Scientist: The nanobody covers a surface of a Limosilactobacillus glycosyltransferase made mostly of loops, including the N-terminal stretch, and bordered by helices with charged side chains.

The target sequence is: MKNKSYPPFSVLMSVYKNEKAQYLDASLKSIENQSIIPNEIVLVEDGPLTKDLYRVIDTHKNRFSENFKIVALNKNQGLGNALRIGTKYVSTNWIARMDTDDIAAPNRFELQLREIKKSTIGSYRRPSR

The starting nanobody is: QVQLVESGGGLVQAGGSLRLSCAASGSTSKIFNMGWYRQAPGKERELVAAIIWRGDDTYYADSVKGRFTISRDNAKNTVYLQMNSLKPEDTAVYYCAANLVGNNNPYWGQGTQVTVSS

Co-folded model of the target and the binder:
């Protein structure tokens, strides 16, 4: 069978202390069970977290190893600011944003990548800079 | 590079059982997860069951919960799908897939046909 080649992509998430550890755990598991997994996960710790949240994060970092990047902020800056900071640490051209309490369907990233390929096959404007 | 070889498909009567195997070879040290997908004629490929290599986490599609069991043998780099109480609706080509850490392009087996007659 011919292999499809999709562009590299990163998942960007932000978590703060009020998130429930079981929701974060389920959300990260849904990413790990995708038909196409991300090249990297960037997780912003938006201020200090609870012990249970750190435990969940450590479990999943051990699974994803060097491809799991943690960006720890000294204080809560709010979701929008945390994600803006996290974007600076993404190493791929494509970002999938995911809330820490979302459960992704098993083919979510595959479907999103198919849409990107459709867009890049279509017409585009030449840059004039 | 990883190669995946499925086996165990065939023809079975409704209510019967089959056990599929998928052996991984090559550069297997980075395998993150393995799973079984199926595709019936005219339908999209769908995830049936998956297992994370470094944990006890499994996933099952609603249509197979309670009937199918995914398991693994890490020493042999092999994943199994035990399919019980088979129905005609389970008829499809079953594919093994593996995702490697740091690689968003999964590896696929050639597929094995499962046919469930009434």
């Amino acid at each position: 069978m011919k292999n499809k080649s999709y562009p590299p992509f990163s998942v960007l998430m932000s978590v703060y202390k009020n998130e429930k550890a079981q929701y974060l755990d389920a959300s990260l598991k849904s990413i790990e069970n995708q038909s196409i997994i991300p090249n990297e996960i960037v997780l912003v710790e938006d201020g200090p977290l609870t012990k249970d949240l750190y435990r969940v994060i450590d479990t999943h970092k051990n699974r994803f190893s060097e491809n799991f990047k943690i960006v720890a902020l000294n204080k809560n800056q709010g979701l929008g600011n945390a994600l803006r900071i996290g974007t600076k640490y993404v190493s791929t051209n494509w970002i999938a944003r995911m809330d820490t309490d979302d459960i992704a369907a098993p083919n979510r990233f595959e479907l999103q990548l198919r849409e990107i390929k459709k867009s890049t096959i279509g017409s585009y404007r030449r840059p004039s800079r | 590079q990883v190669q995946l070889v499925e086996s165990g498909g065939g023809l079975v009567q409704a209510g019967g059982s089959l056990r599929l195997s998928c052996a991984a070879s090559g550069s297997t040290s980075k395998i993150f997860n393995m799973g079984w997908y199926r595709q019936a004629p005219g339908k999209e490929r769908e995830l049936v069951a998956a297992i994370i290599w470094r944990g006890d986490d499994t996933y099952y599609a609603d249509s197979v919960k309670g009937r199918f069991t995914i398991s693994r043998d890490n020493a042999k780099n092999t994943v199994y799908l035990q399919m019980n109480s088979l129905k005609p609706e389970d008829t499809a080509v079953y594919y093994c897939a593996a995702n490697l850490v740091g690689n968003n392009n999964p590896y696929w087996g050639q597929g094995t046909q499962v046919t469930v007659s009434s």

Colleague: Every structure and outcome here is computed, and none is measured. Numbering runs sequentially along each chain, with no antibody scheme. Changes are always in the binder, and each candidate is compared with the parent, the best design so far.

Scientist: The first candidate has K30R, D57T and V101P. K30 has no lasting contact, D57 forms salt bridges with target K29 and R63, and V101 grazes target F64 and N67. What happens?

Colleague: It comes out far behind in the prediction, with no reliable binding pose. Losing the salt bridges may contribute, but the three changes cannot be separated.

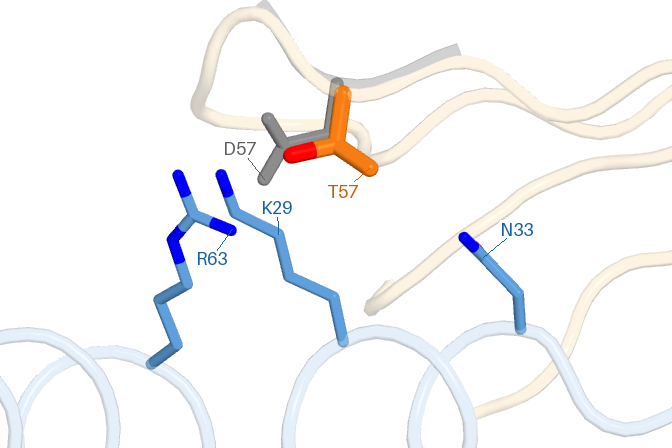
D57T with target K29, N33 and R63; close-ups show the old side chain in gray, the new one in orange and target residues in blue. Only one of the repeated predictions is pictured each time, with dashes for its possible hydrogen bonds; the discussion ignores those that don't recur across predictions.

Scientist: What about Y59F alone? This CDR2 tyrosine rests on target P106.

Colleague: Predicted affinity increases, and this becomes the parent. The phenylalanine lies against target K29 and N33 instead. Without its hydroxyl, the ring may settle more easily beside the lysine's hydrocarbon chain.

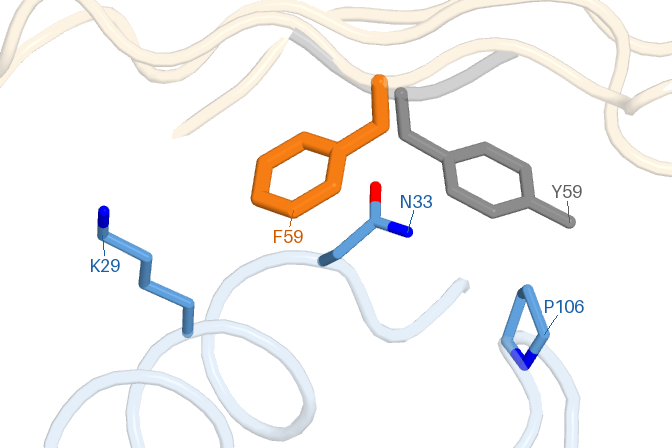
Y59F with target K29, N33 and P106.

Scientist: And N104Q? In CDR3, N104 hydrogen-bonds to the backbone of target Y6 and P7 and touches F9 and N39.

Colleague: The predicted effect is strongly negative. Glutamine touches target P7, P8 and F9 without those bonds. Binder G102 also loses its backbone bond to target N39, and binder I52 leaves target E32. In this parent, the extra length seems to displace the loop.

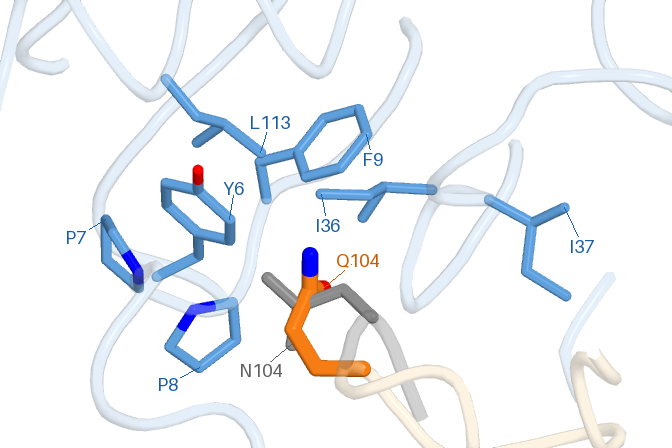
N104Q with target Y6, P7, P8 and F9.

Scientist: Next is R54I with F59Y. R54 leans on target R63 and hydrogen-bonds to S65, while F59 touches target K29 and N33.

Colleague: This is expected to be a weaker binder. I54 keeps contact with target R63 and bonds to it through its own backbone, but loses S65. Y59 meets target N33 and P106. Undoing the earlier gain at 59 could explain the decline, as could the lost bond.

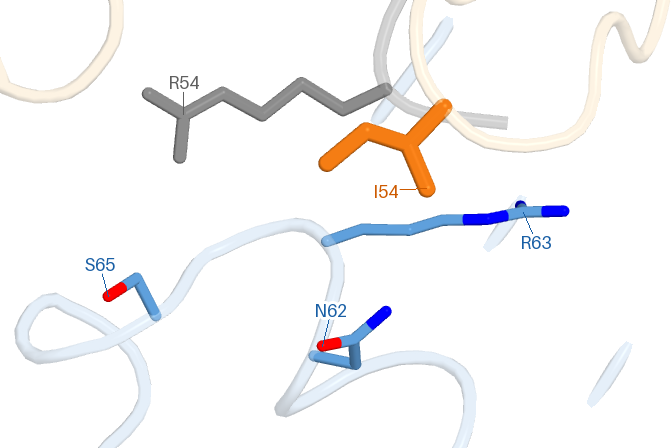
R54I with target N62, R63 and S65.

Scientist: Suppose R54F is paired with F32L. In CDR1, F32 sits among target E32, I37, R63 and F64, and R54 contacts target R63 and S65.

Colleague: Predicted affinity decreases sharply, and no convincing complex emerges. Leucine may fill that site less well than an aromatic ring, though R54F also removes a hydrogen-bonding side chain.

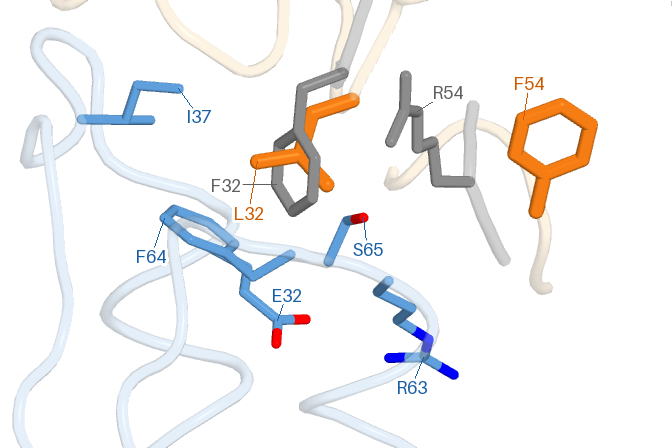
F32L and R54F with target E32, I37, R63, F64 and S65.

Scientist: How do F32N, F59S and N104F fare? They replace the ring by target I37 and F64, the ring by target K29, and the amide bonded to target Y6 and P7.

Colleague: The combination is predicted to be highly deleterious, leaving the pose uncertain. Aromatic contacts give way to small polar groups, while a backbone-binding amide becomes a bulky ring. Any of these could be responsible.

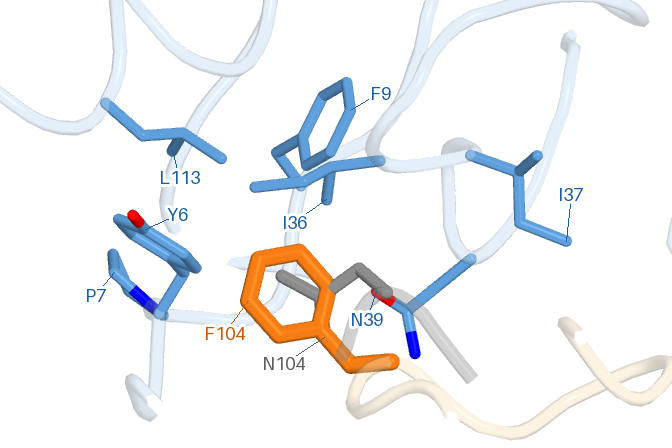
N104F with target Y6, P7, F9 and N39.

Scientist: Then I52Y, R54H and N104I? I52 touches target E32, R54 reaches target R63 and S65, and N104 holds the target's N-terminal backbone.

Colleague: The candidate falls far behind in the prediction and has no dependable placement. Isoleucine's side chain cannot hydrogen-bond at 104, and tyrosine might crowd position 52, but neither is tested alone.

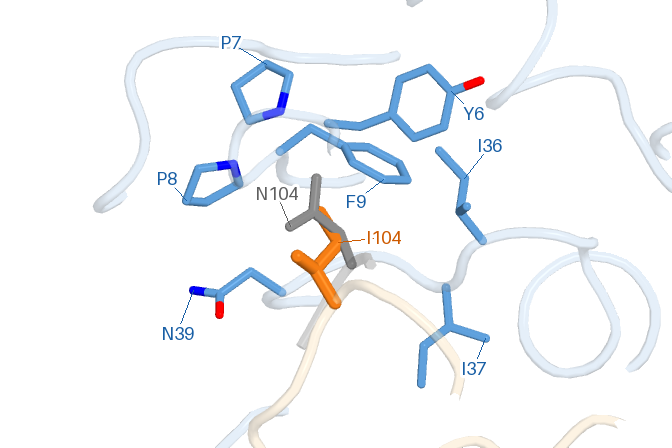
N104I with target Y6, P7, F9 and N39.

Scientist: Consider D57N, F59Y and V101I. D57 pairs with target K29 and R63, F59 lies against target K29 and N33, and V101 skims target F64 and N67.

Colleague: This one is expected to be a stronger binder, and all three changes carry forward. N57 still touches target K29 and hydrogen-bonds to its backbone and to target E32 and N33. Y59 meets target N33 and P106, and I101 rests on target N67. Target R63 gains binder I52, while binder R54 lets go of R63 and S65. A neutral amide, both donor and acceptor, may suit this mixed-charge helix better than aspartate, though the credit cannot be assigned.

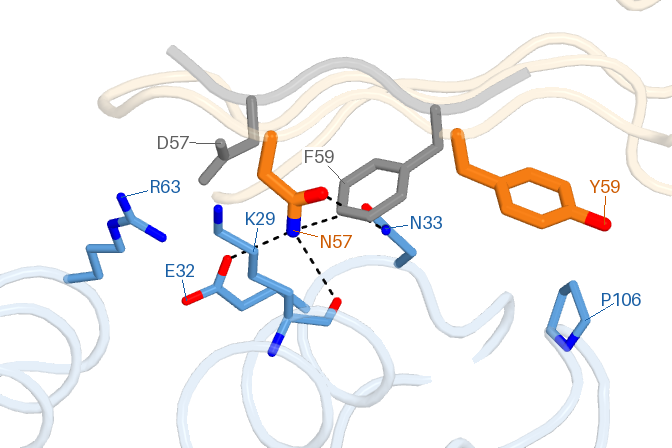
D57N and F59Y with target K29, E32, N33, R63 and P106.

Scientist: What do N57R and T58I do? N57 makes those new hydrogen bonds, and T58 only brushes target N33.

Colleague: The predicted effect is large and negative. R57 touches target K29 but loses the bonds and brings positive charge near target R63. I58 makes no persistent contact, and R54 replaces I52 against target R63. Repulsion and the missing bonds are plausible causes.

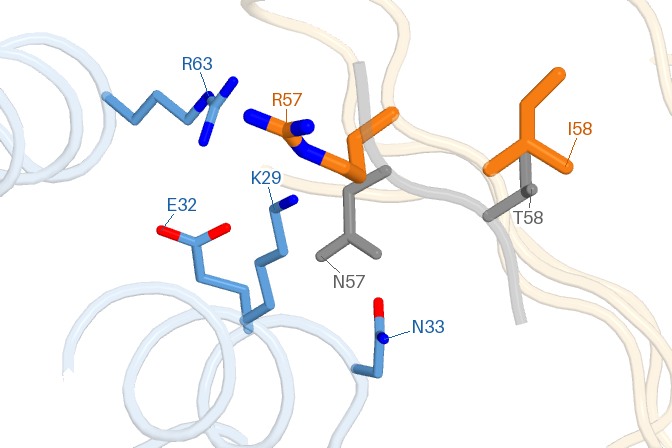
N57R and T58I with target K29, E32, N33 and R63.

Scientist: Take N33L with I101L. Binder N33 hydrogen-bonds to the backbone of target E32, and I101 contacts target N67.

Colleague: It is expected to be a much weaker binder, with no trustworthy pose. Leucine at 33 cannot supply that side-chain bond, which might leave a target backbone group without a partner.

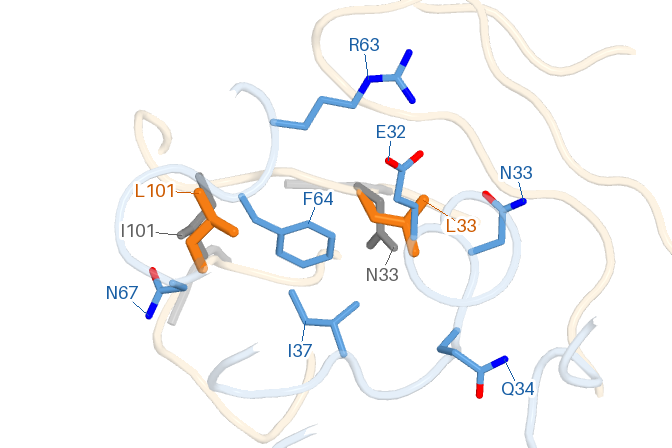
N33L and I101L, laid onto the parent's pose, with target E32, Q34, I37, F64 and N67.

Scientist: And N99L by itself? This CDR3 asparagine bonds to the backbone of target S35 and touches I37.

Colleague: Predicted affinity decreases steeply. Leucine touches both residues but makes no hydrogen bond. The salt bridge from binder E44 to target R114 disappears, as do the contacts of binder Y37 with target S35 and binder N104 with target N39. The substitution may shift the whole nanobody.

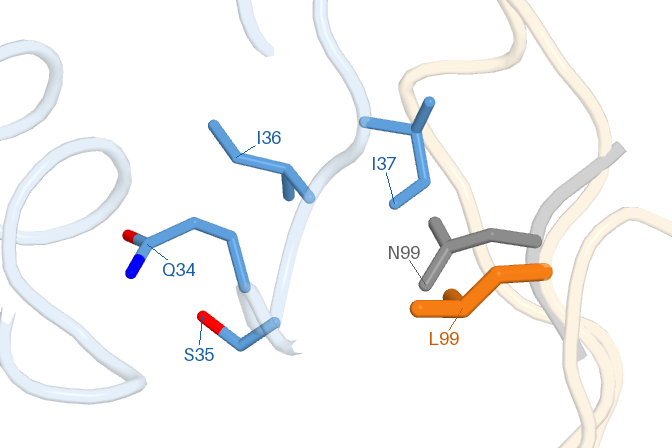
N99L with target Q34, S35, I36 and I37.

Scientist: What about N104L, where the asparagine bonds to target Y6 and P7 and lies against F9 and N39?

Colleague: That is predicted to be strongly deleterious. Leucine touches only target P8, and binder G102 loses its bond to target N39. Since leucine is roughly asparagine's size, the polar group is probably what matters.

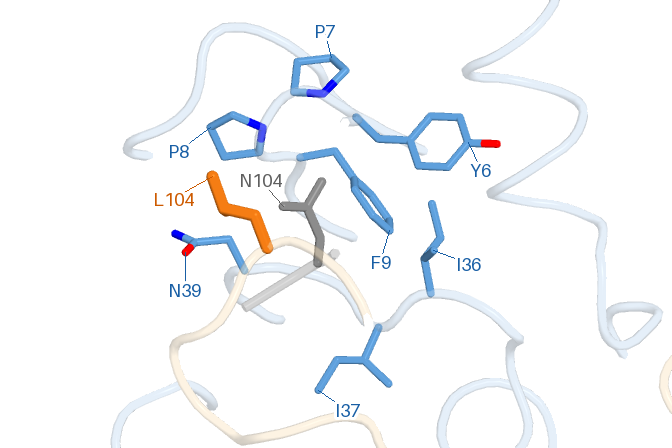
N104L with target Y6, P7, P8, F9 and N39.

Scientist: Now F32G and G55R. F32 nestles among target E32, I37, R63 and F64, while G55 has only slight contact with target R63.

Colleague: They come out far behind in the prediction, without a settled pose. Glycine would vacate the ring's site, and arginine could repel target R63. Either might be enough.

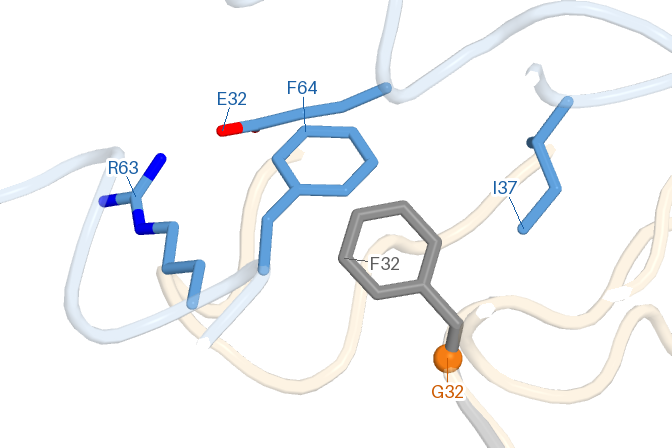
F32G, laid onto the parent's pose, with target E32, I37, R63 and F64.

Scientist: How about N33T, T58D and P106I? Binder N33 bonds to the backbone of target E32, T58 grazes target N33, and binder P106 rests on target I36.

Colleague: The predicted effect is heavily negative. T33 hardly reaches target E32, D58 has no stable contact, and I106 still meets target I36. The binder gains contacts with target M1 and S5, but G102 and N104 lose target N39, and N104 loses F9. Threonine may be too short, and removing proline may loosen CDR3.

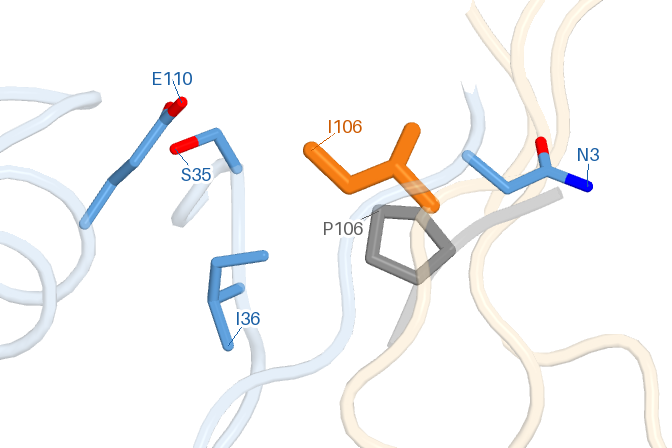
P106I with target N3, S35, I36 and E110.

Scientist: And N57D, N99Y and L100Y? N57 bonds to target K29, E32 and N33, N99 bonds to the backbone of target S35, and L100 brushes target I37.

Colleague: Predicted affinity decreases greatly, and the pose is unresolved. Aspartate lacks the amide's hydrogen-bond donor, and adjacent tyrosines could crowd the target loop, though the individual effects are unknown.

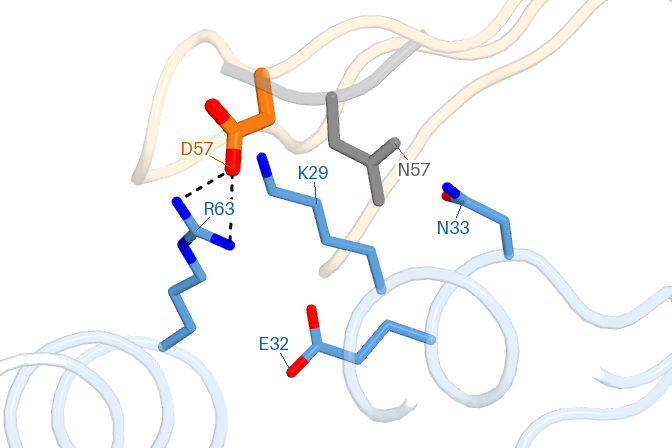
N57D with target K29, E32, N33 and R63.

Scientist: What of N33R with I101L? Binder N33 bonds to the backbone of target E32, and I101 sits against target N67.

Colleague: The pair comes out ahead in the prediction and becomes the parent. R33 bonds to the backbone of target E32 and Q34 and lies along I37, while L101 meets target F64. Binder Y37 takes over from N99 in bonding to the backbone of target S35. Binder W108 gains target M1, and binder L47 leaves target P106. The earlier N33L candidate also had I101L, so position 33 separates the two. Arginine's long, donor-rich side chain probably suits the exposed backbone carbonyls.

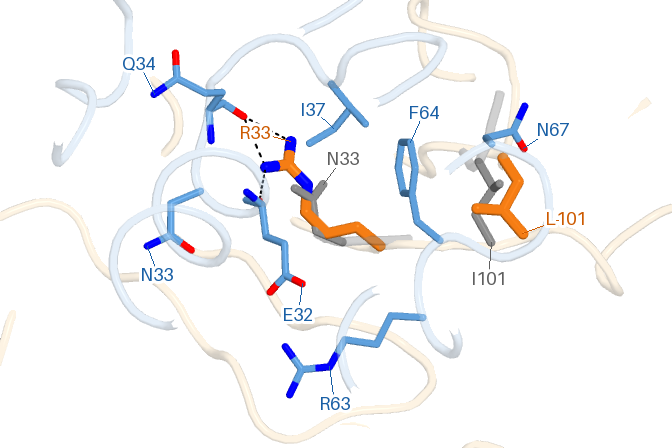
N33R and I101L with target E32, Q34, I37, F64 and N67.

Scientist: Then L101P with N104Q? L101 touches target F64, and N104 still bonds to target Y6 and P7 and contacts F9 and N39.

Colleague: Together they are predicted to be beneficial, and both are kept. P101 stays against target F64. Q104 bonds to target N39 and the backbone of P7, and touches I36. Binder N105 trades its bond to target Y6 for contact with N3. Both new residues appeared in earlier candidates that fell far behind, so context seems to matter. Proline may shape the loop to accommodate glutamine, although the parent has also changed elsewhere.

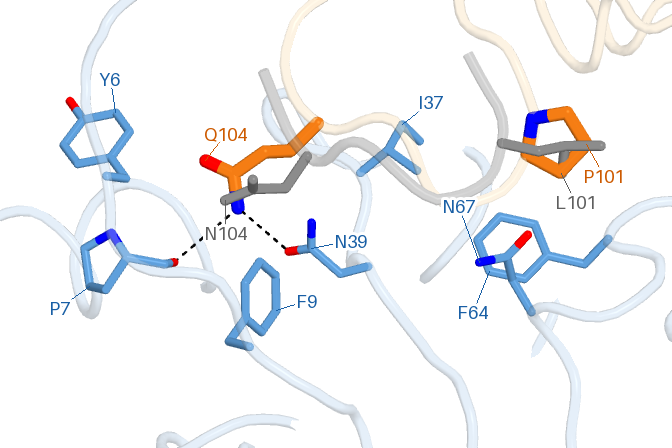
L101P and N104Q with target Y6, P7, I37, N39 and F64.

Scientist: And N99D with N105L? N99 now just touches target I37, and N105 touches target N3.

Colleague: This is expected to be a far weaker binder. D99 stays against target I37, and L105 only skims target S5. Despite new contacts with target N3, E66 and N67, binder Q104 loses its bond to target P7, binder D56 its salt bridge to target K29, and binder L47 its contact with target S35. Charge beside the nonpolar I37 may be costly, but N105L could also disturb the loop.

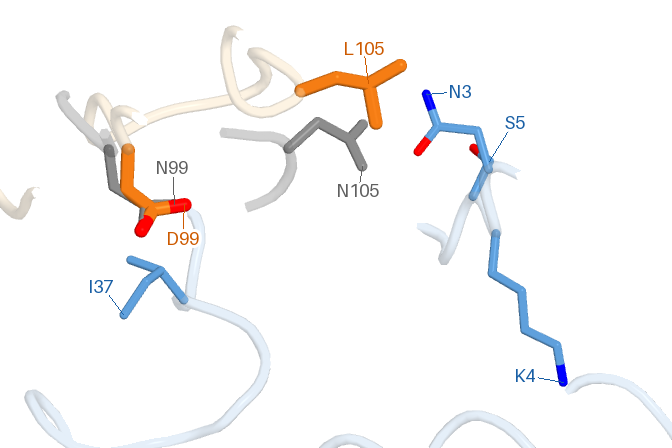
N99D and N105L with target N3, K4, S5 and I37.

Scientist: So which design is best overall?

Colleague: The one carrying N33R, D57N, V101P and N104Q, with tyrosine restored at 59. It comes out far ahead of the start in the prediction, with a confidently modelled interface.

Its sequence is: QVQLVESGGGLVQAGGSLRLSCAASGSTSKIFRMGWYRQAPGKERELVAAIIWRGDNTYYADSVKGRFTISRDNAKNTVYLQMNSLKPEDTAVYYCAANLPGNQNPYWGQGTQVTVSS

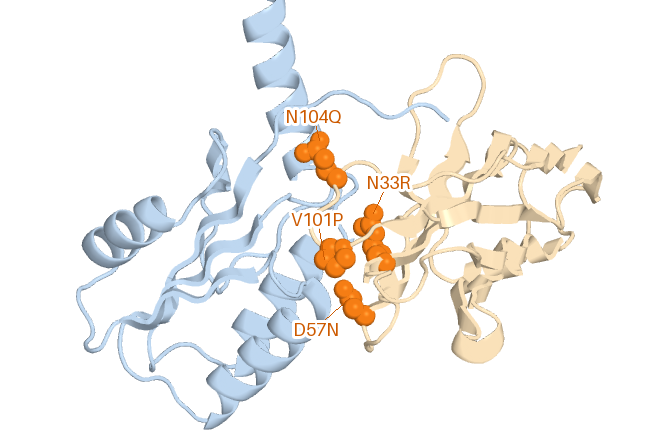
The final complex, with the target in pale blue, the binder in pale orange and side chains that differ from the start as orange spheres.

Scientist: What does this target want from a binder?

Colleague: The predictions favor hydrogen bonds to its exposed backbone, arranged around an aromatic anchor. That anchor appears to be binder F32, among target E32, I37, R63 and F64, although it is never changed alone. Beside it, position 33 favors a far-reaching donor such as arginine.

In CDR2, the predictions favor a neutral amide at 57, an aromatic ring at 59, and the acidic D56 paired with target K29 and R63. In CDR3, they favor asparagine at 99 and an amide at 104, with glutamine succeeding only in the later background containing P101. The framework contributes too, with binder Y37 bonding to target S35 and binder E44 pairing with target R114.

They argue against leucine at 33, 99 or 104 and, less certainly, against shrinking F32 or adding positive charge at 55 or 57 near target R63.